The binder covered a largely helical surface on its target, a DUF6455 family protein from Phyllobacteriaceae. This surface was rich in alanines and larger hydrophobic side chains, with several arginines among them and a short loop running through it.

Target sequence: MGNLADRIGAKARNMSEMFEQCGVAPTALAMDRLGFTLAAAARSCMLCPAEKECRLWLDLQGSAGRADPPSFCPNAGRIHRARELAL

Starting minibinder, 74 residues: SEEEKEELIMLAGIGIAKLMPKIIEKPNLREDFLKKFIEWLTAHENGDEEGVAKAYLELGKIVKKFMEEEAAES

The predicted pose of the binder on its target:
């Protein structure tokens, strides 16, 4: 139905696209503190009040690049840090 | 084994960070994955370190099954 699963899926899609647009390697997040960093990131997205702003920002992005995360994103700090670890 | 645990940890993270929209579209995996996902976040919220690690490994097992099913479909 239009239930919790659909809501989680929409937010998960936004999270995945945000990581992709910002050049975050999934493997870096997977291994960081044995996934604790990723849990914090996922929880932040699930509770994020700016879902509409997030979807609009993502839809305005062009080809895959290394965008800086928008200031409303609760994962901005985690994204910056994850990209620095990949260097 | 430690090699198996490392594989499952990697798969869990890739699944959550990249593959989750596709995983939850599969009817045979959707319910189990979402249940463990919620357990994982709940454990994190509660500071339950052991619970986080256990749920993460279980998510990795579901992602492994997803990838095996995708390979079989091609």
């Amino acid at each position: 139905m239009g239930n919790l699963a659909d809501r989680i899926g929409a937010k998960a899609r936004n999270m995945s696209e945000m990581f992709e647009q910002c050049g975050v390697a999934p493997t870096a997040l997977a291994m960081d503190r044995l996934g604790f960093t990723l849990a914090a990131a996922a929880r932040s997205c699930m509770l994020c009040p700016a879902e509409k702003e997030c979807r609009l920002w993502l839809d305005l992005q062009g080809s895959a690049g290394r965008a800086d995360p928008p200031s409303f994103c609760p994962n901005a700090g985690r994204i910056h840090r994850a990209r620095e670890l990949a260097l | 084994s430690e090699e198996e645990k490392e594989e499952l940890i990697m798969l869990a993270g890739i699944g959550i960070a990249k593959l989750m929209p596709k995983i939850i579209e599969k009817p045979n995996l959707r319910e189990d994955f979402l249940k463990k996902f919620i357990e994982w976040l709940t454990a994190h919220e509660n500071g339950d370190e052991e619970g986080v690690a256990k749920a993460y490994l279980e998510l990795g097992k579901i992602v492994k099954k997803f990838m095996e099913e995708e390979a079989a479909e091609s």

Nothing was measured at the bench, and every structure and effect described here was computed. At the start, the binder's first helix reached target residues from A12 to M31. Its second helix lay against the target's A5 and I8 and the stretch from F36 to M46, and its third covered the target's loop at L34 and G35, along with neighboring F36. All changes were made in the binder.

The first mutant carried G13E, I14V and E45K, and predicted binding was greatly reduced from that of the starting design. The binder adopted a different pose. G13, which had only grazed the target's A30 and L38, became a glutamate against target L4, A5 and I8, while position 14 lost its faint contacts. On the second helix, K45 lay by target S16, whereas E45 had formed a salt bridge with target R43. Charge reversal and added bulk at position 13 could each have disfavored the original pose.

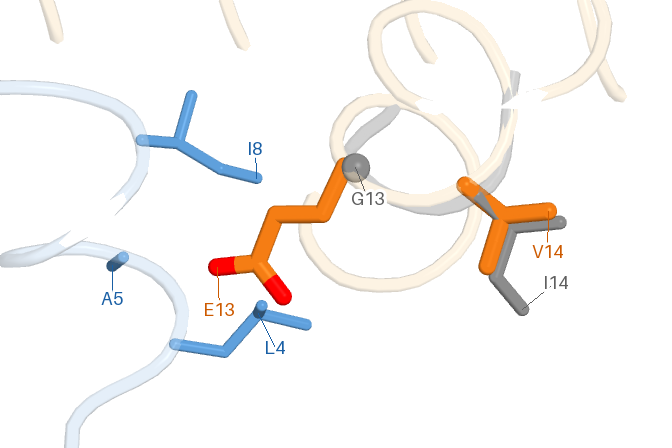
G13E and I14V are shown near target L4, A5 and I8, with the old binder laid onto the new pose, old side chains gray, new ones orange and target residues blue. In every panel, a dashed line is a polar contact in that particular model; the text goes by what most predictions agree on, which may be fewer bonds.

I16V with H44A was predicted to be harmless. Valine on the first helix touched target L38 just as isoleucine had. H44 had rested on the target's F36, A39 and A40, and alanine barely reached that patch, which suggested that the histidine ring was dispensable here. With no gain, the starting design stayed in place.

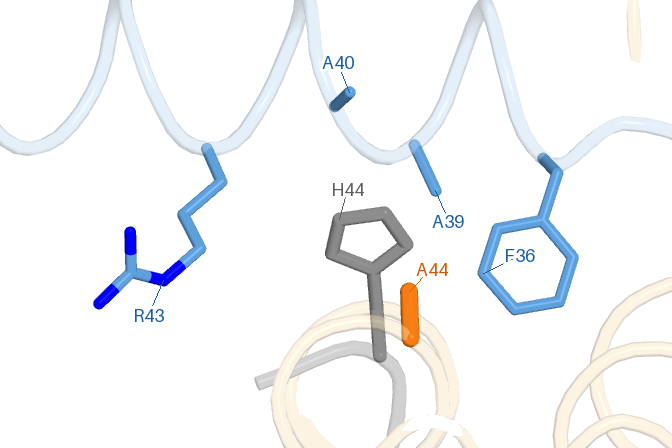
H44A is shown with target F36, A39, A40 and R43.

For W40Y and E45D, both on the second helix, the predicted effect was positive. Tryptophan had packed against target L38, A39 and A42. Tyrosine instead lay on target G35 and A39 and hydrogen bonded to their backbone, a plausible advantage where small side chains leave the main chain accessible. The shorter D45 kept the salt bridge to target R43. Elsewhere, binder I9 gained contact with target L34, and binder A17 lost a backbone hydrogen bond to target S16. The two changes were carried forward together as the best design so far.

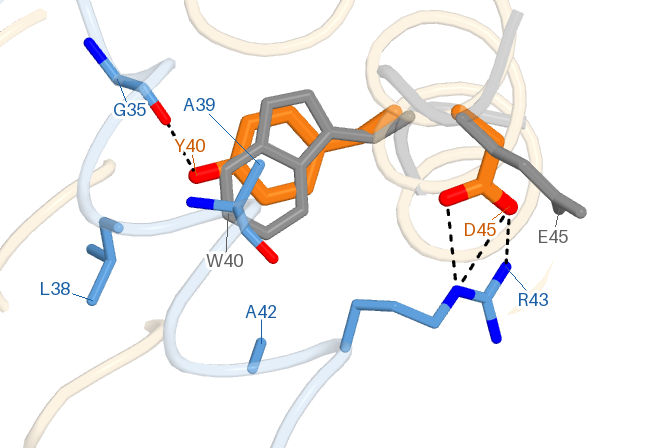
W40Y and E45D are shown beside target G35, L38, A39, A42 and R43.

Y40N, L41E and H44I together were predicted to be very harmful. No reliable pose emerged, so the new contacts were unknown. The changes removed the tyrosine that reached the target backbone, put a charge where leucine had packed on target A39 and R43, and replaced the histidine over target F36. Losing so much of the second helix's binding face at once may have been the cause.

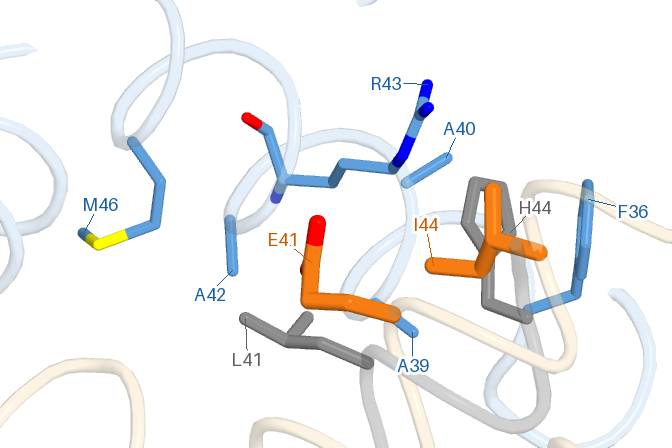
H44I and L41E appear with target F36, A39, A40, A42, R43 and M46.

With I9M, I14W and P21V on the first helix, predicted binding was sharply reduced. M9 kept the isoleucine's contacts with target M31 and L34, W14 merely brushed target T27, and V21 added target G9 to the proline's contact with R13. Farther away, binder I38 lost target I8 and binder Y40 lost its packing on target G35, though other contacts appeared. These modest shifts did not account well for so large a drop.

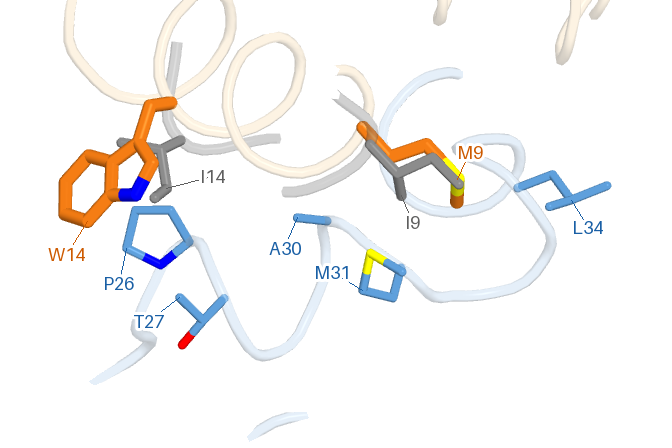
I9M and I14W are drawn with target P26, T27, A30, M31 and L34.

The mutant combining P21F, L34M, L41A and H44Q had a strongly negative predicted effect and could not be placed on the target with confidence. Binder P21 had touched target R13, binder L34 had covered target A5 and I8, and binder L41 and H44 had met at target A39. Trimming L41 to alanine probably removed useful hydrophobic surface, but any of the changes could have contributed.

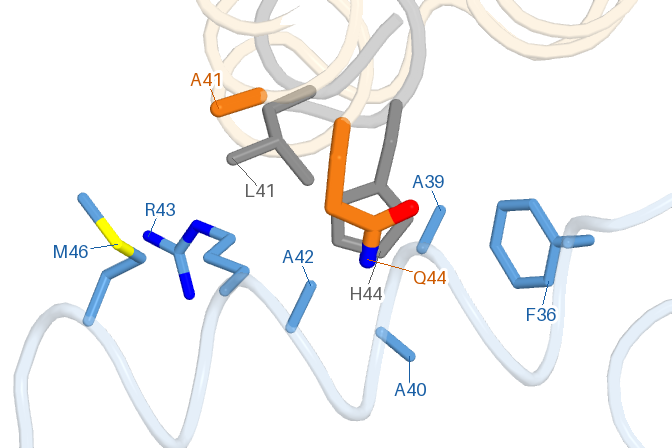
H44Q and L41A are shown by target F36, A39, A40, A42, R43 and M46.

Predicted binding was also much reduced by F37P with E49D, again without a dependable pose. Binder F37 had spanned target I8, A42 and M46, bridging two helices. Proline offers no aromatic ring and, lacking a backbone NH, tends to break a helix, making it the likelier cause. Shortening E49 on the third helix might also have disturbed its salt bridge to target R33.

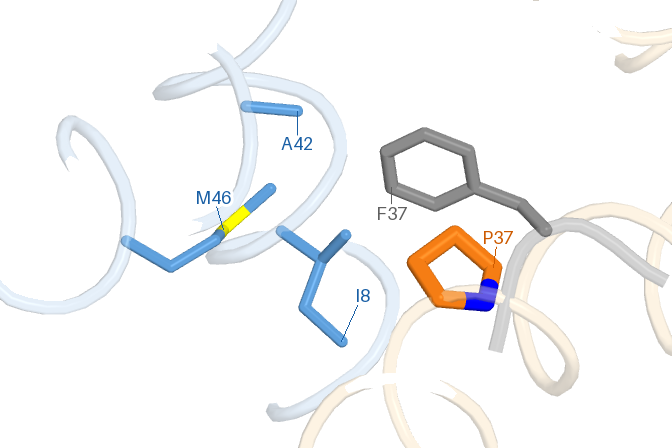
F37P is shown with target I8, A42 and M46.

M20A, Y40W, H44D and Y56V were predicted to be highly harmful as a set, and the binding mode was left uncertain. Binder M20 had covered target A12, and binder Y56 had lain on target L34 and G35, so both truncations plausibly left gaps. Y40W gave up the tyrosine hydroxyl, and H44D put a charge by a nonpolar patch. Since the starting design had docked with W40, that reversion alone seemed an unlikely explanation.

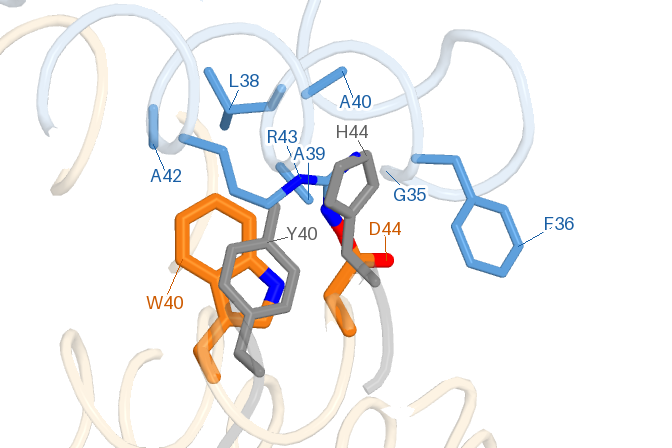
Y40W and H44D appear alongside target G35, F36, L38, A39, A40, A42 and R43.

For M20L, R30Y and L41E, the predicted effect was strongly negative, with no trustworthy pose. M20L kept a hydrophobic residue at the position facing target A12, and binder R30 had by then only skimmed target A5 and D6. Suspicion fell on L41E, now seen in two poorly docked mutants. Although target R43 was nearby, a carboxylate would be a poor substitute for leucine against target A39.

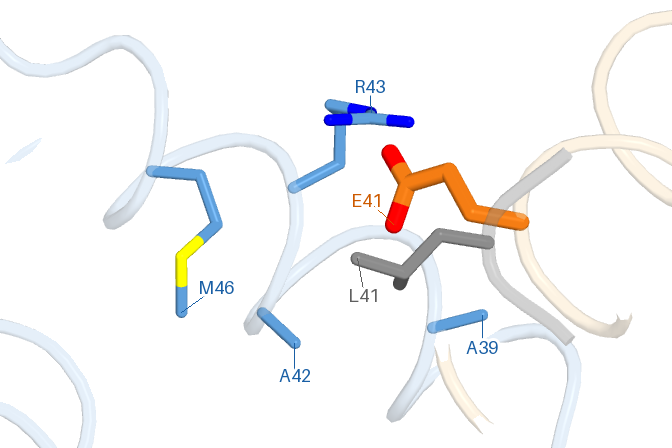
L41E is shown near target A39, A42, R43 and M46, with the mutant laid onto the earlier design's pose.

A17F, M20F, T42I and E49Y left predicted binding greatly reduced. A17 had packed on target F19, whereas F17 reached target M15, S16, P26, L29 and L38. F20 extended from target A12 to I8 and G9. Binder I42 made no lasting contact, and Y49 kept target F36 but lost the salt bridge to R33. Broader contact had not meant a better fit, and the two new rings may have crowded the first helix, whose P21 lost target R13.

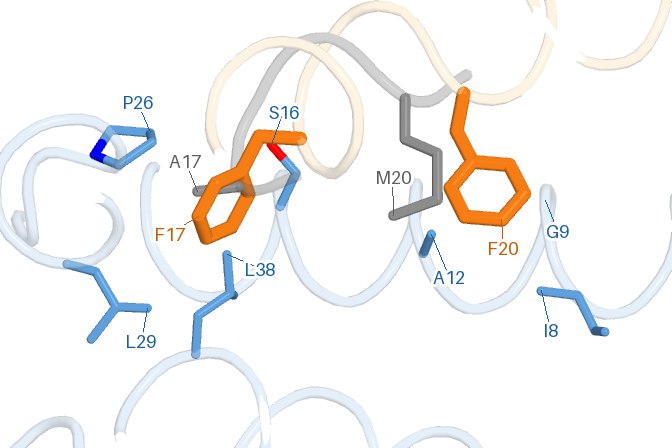
A17F and M20F are drawn among target I8, G9, A12, S16, P26, L29 and L38.

The combination of Y40I, L41V and H44Y was predicted to be very harmful. I40 still touched target A39 but could not make the tyrosine's hydrogen bonds. V41 traded target A39 for A42, and Y44 added target R43 to the histidine's partners. The binder's third helix also lost its bridge from E49 to target R33 and its contact from Y56 to target L34. The short, branched residues at 40 and 41 may have seated the second helix less well.

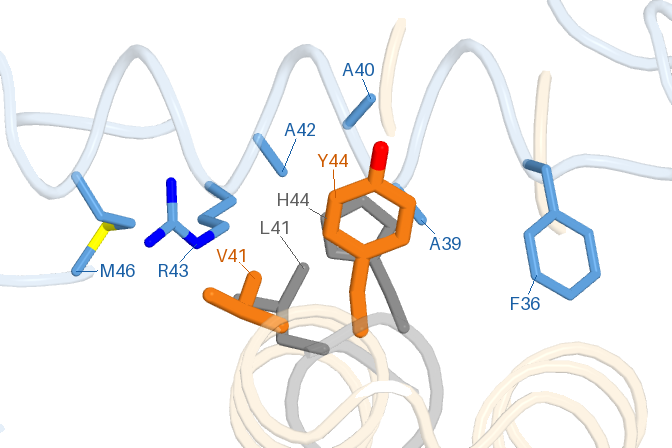
H44Y and L41V are shown with target F36, A39, A40, A42, R43 and M46.

The predicted effect of Y40F, E49S and V52A was negative. Phenylalanine kept the packing on target G35 and A39 without the hydrogen bonds. On the third helix, S49 and A52 both let go of target F36, and the bridge to target R33 disappeared. Binder L41 and H44 lost contacts too, and new ones along the first helix apparently did not compensate.

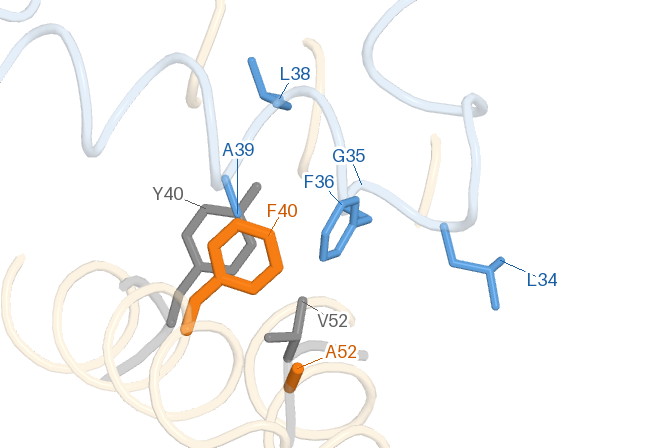
Y40F and V52A appear with target L34, G35, F36, L38 and A39.

Under R30M and E49S, predicted binding was essentially unchanged. Binder position 30 remained marginal, now just touching target M1. S49 lost the salt bridge to target R33 and most of its contact with F36, at no evident cost. This pointed to Y40F or V52A as the more probable liability in the previous mutant. Neither R30M nor E49S was kept.

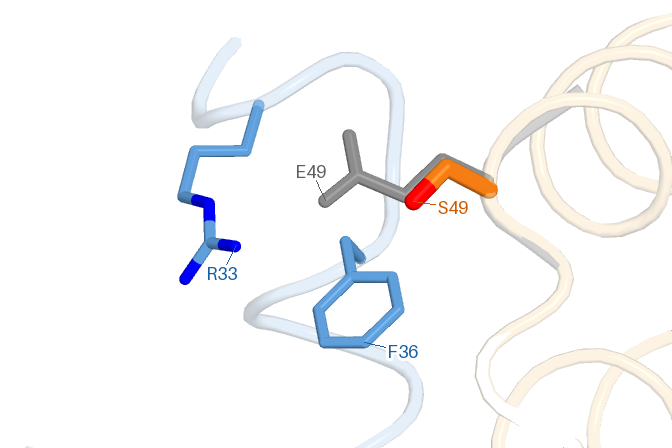
E49S is shown beside target R33 and F36.

A mutant with I24T, L34A, I38M and Y56W was predicted to be severely harmful, and its pose was unresolved. Binder I24 had made only glancing contacts, but binder L34 and I38 had both packed on target I8, and alanine would have covered little of it. Tryptophan at 56 may also have been too large for the tyrosine's place against the target loop.

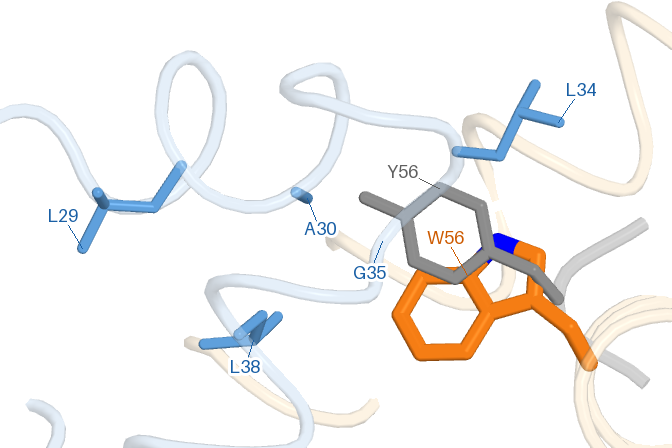
Y56W is drawn with target L29, A30, L34, G35 and L38.

K5M, P27E and Y56F improved predicted binding. Binder positions 5 and 27 had no steady target contact before or after. F56 gave up the tyrosine's hydrogen bond to the backbone of target A30, but packed on target A30 and L38 as well as L34 and G35. A wholly nonpolar ring seemed to suit this hydrophobic site, although Y56F was not tested alone. Binder A17 regained its backbone bond to target S16, while binder I38 slipped off target I8. All three changes entered the best design so far.

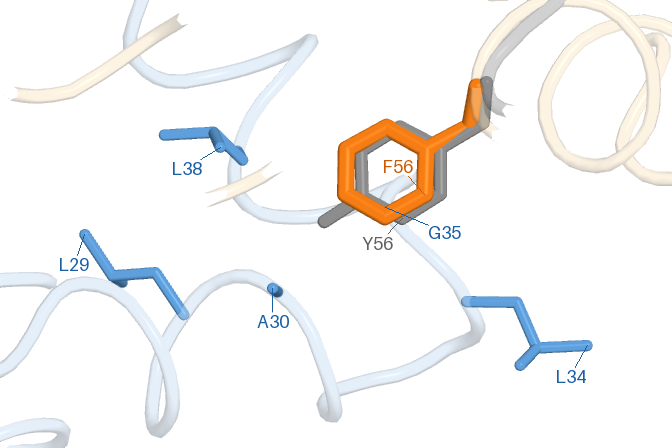
Y56F is shown among target L29, A30, L34, G35 and L38.

Adding I16V, K22E, K26R and I38L was predicted to be helpful. Binder L38 packed on target I8, where the isoleucine had been left only grazing target L4. V16 kept its contact with target L38, which binder A17 now touched too, and binder positions 22 and 26 stayed out of steady contact. Since I16V had earlier been part of a neutral pair, the restored packing on I8 was a reasonable but unproven explanation. This mutant became the best design so far.

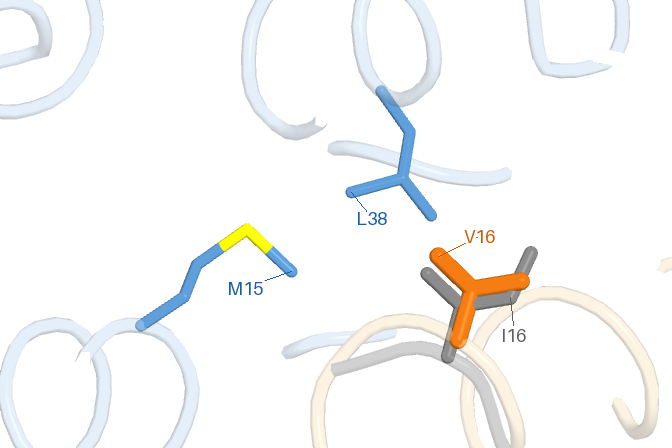
I16V is shown next to target M15 and L38.

With A17S, E25D, E31R and Y40F, predicted binding was heavily reduced. The more polar S17 kept the backbone bond to target S16 and the contact with F19 but lost target P26 and L38. D25 no longer formed the glutamate's salt bridge to target R13, and binder position 31 made no steady contact either way. F40 gained target L38 but again lacked the hydrogen bonds to the target backbone. Any of these losses could have mattered.

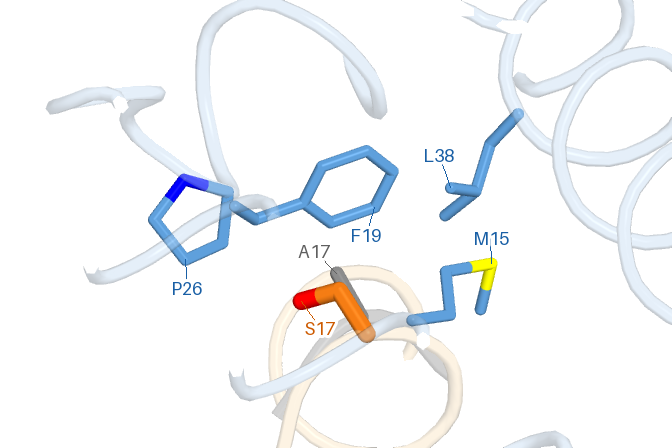
A17S appears with target M15, F19, P26 and L38.

The best design overall carried K5M, I16V, K22E, K26R, P27E, I38L, W40Y, E45D and Y56F. Its modelled interface was confident, and its predicted binding was greatly improved over the start.

Final sequence: SEEEMEELIMLAGIGVAKLMPEIIERENLREDFLKKFLEYLTAHDNGDEEGVAKAFLELGKIVKKFMEEEAAES

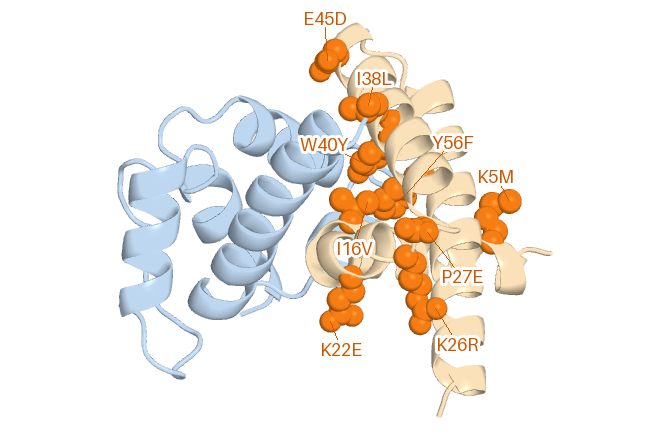
The whole final complex is shown with the target pale blue, the binder pale orange and the side chains that differ from the start as orange spheres.

The predictions favored a closely fitted hydrophobic face with a few well-placed polar groups, though changes always came in groups and single positions could only be judged by inference. On the binder's second helix, that meant leucines at 34 and 38 over target I8, F37 spanning target I8, A42 and M46, and L41 against target A39, A42 and R43. Tyrosine was preferred at 40, where it could hydrogen bond to the backbone of target G35 and A39, and every mutant that replaced it fared worse. On the third helix, phenylalanine was preferred at 56, in the nonpolar site formed by target A30, L34, G35 and L38, with binder V52 against target F36.

On the first helix, the favored residues were a small, nonpolar A17 by target F19 and M20 over target A12. Binder D45 and E25 supplied acidic partners for target R43 and R13, while the binder's H44 side chain and its E49 salt bridge appeared dispensable. The predictions argued against proline at binder position 37, charged or shortened side chains at 41, bulky rings at 17 and 20 together, a positive charge facing target R43, and stripping hydrophobic cover from target I8 or the loop.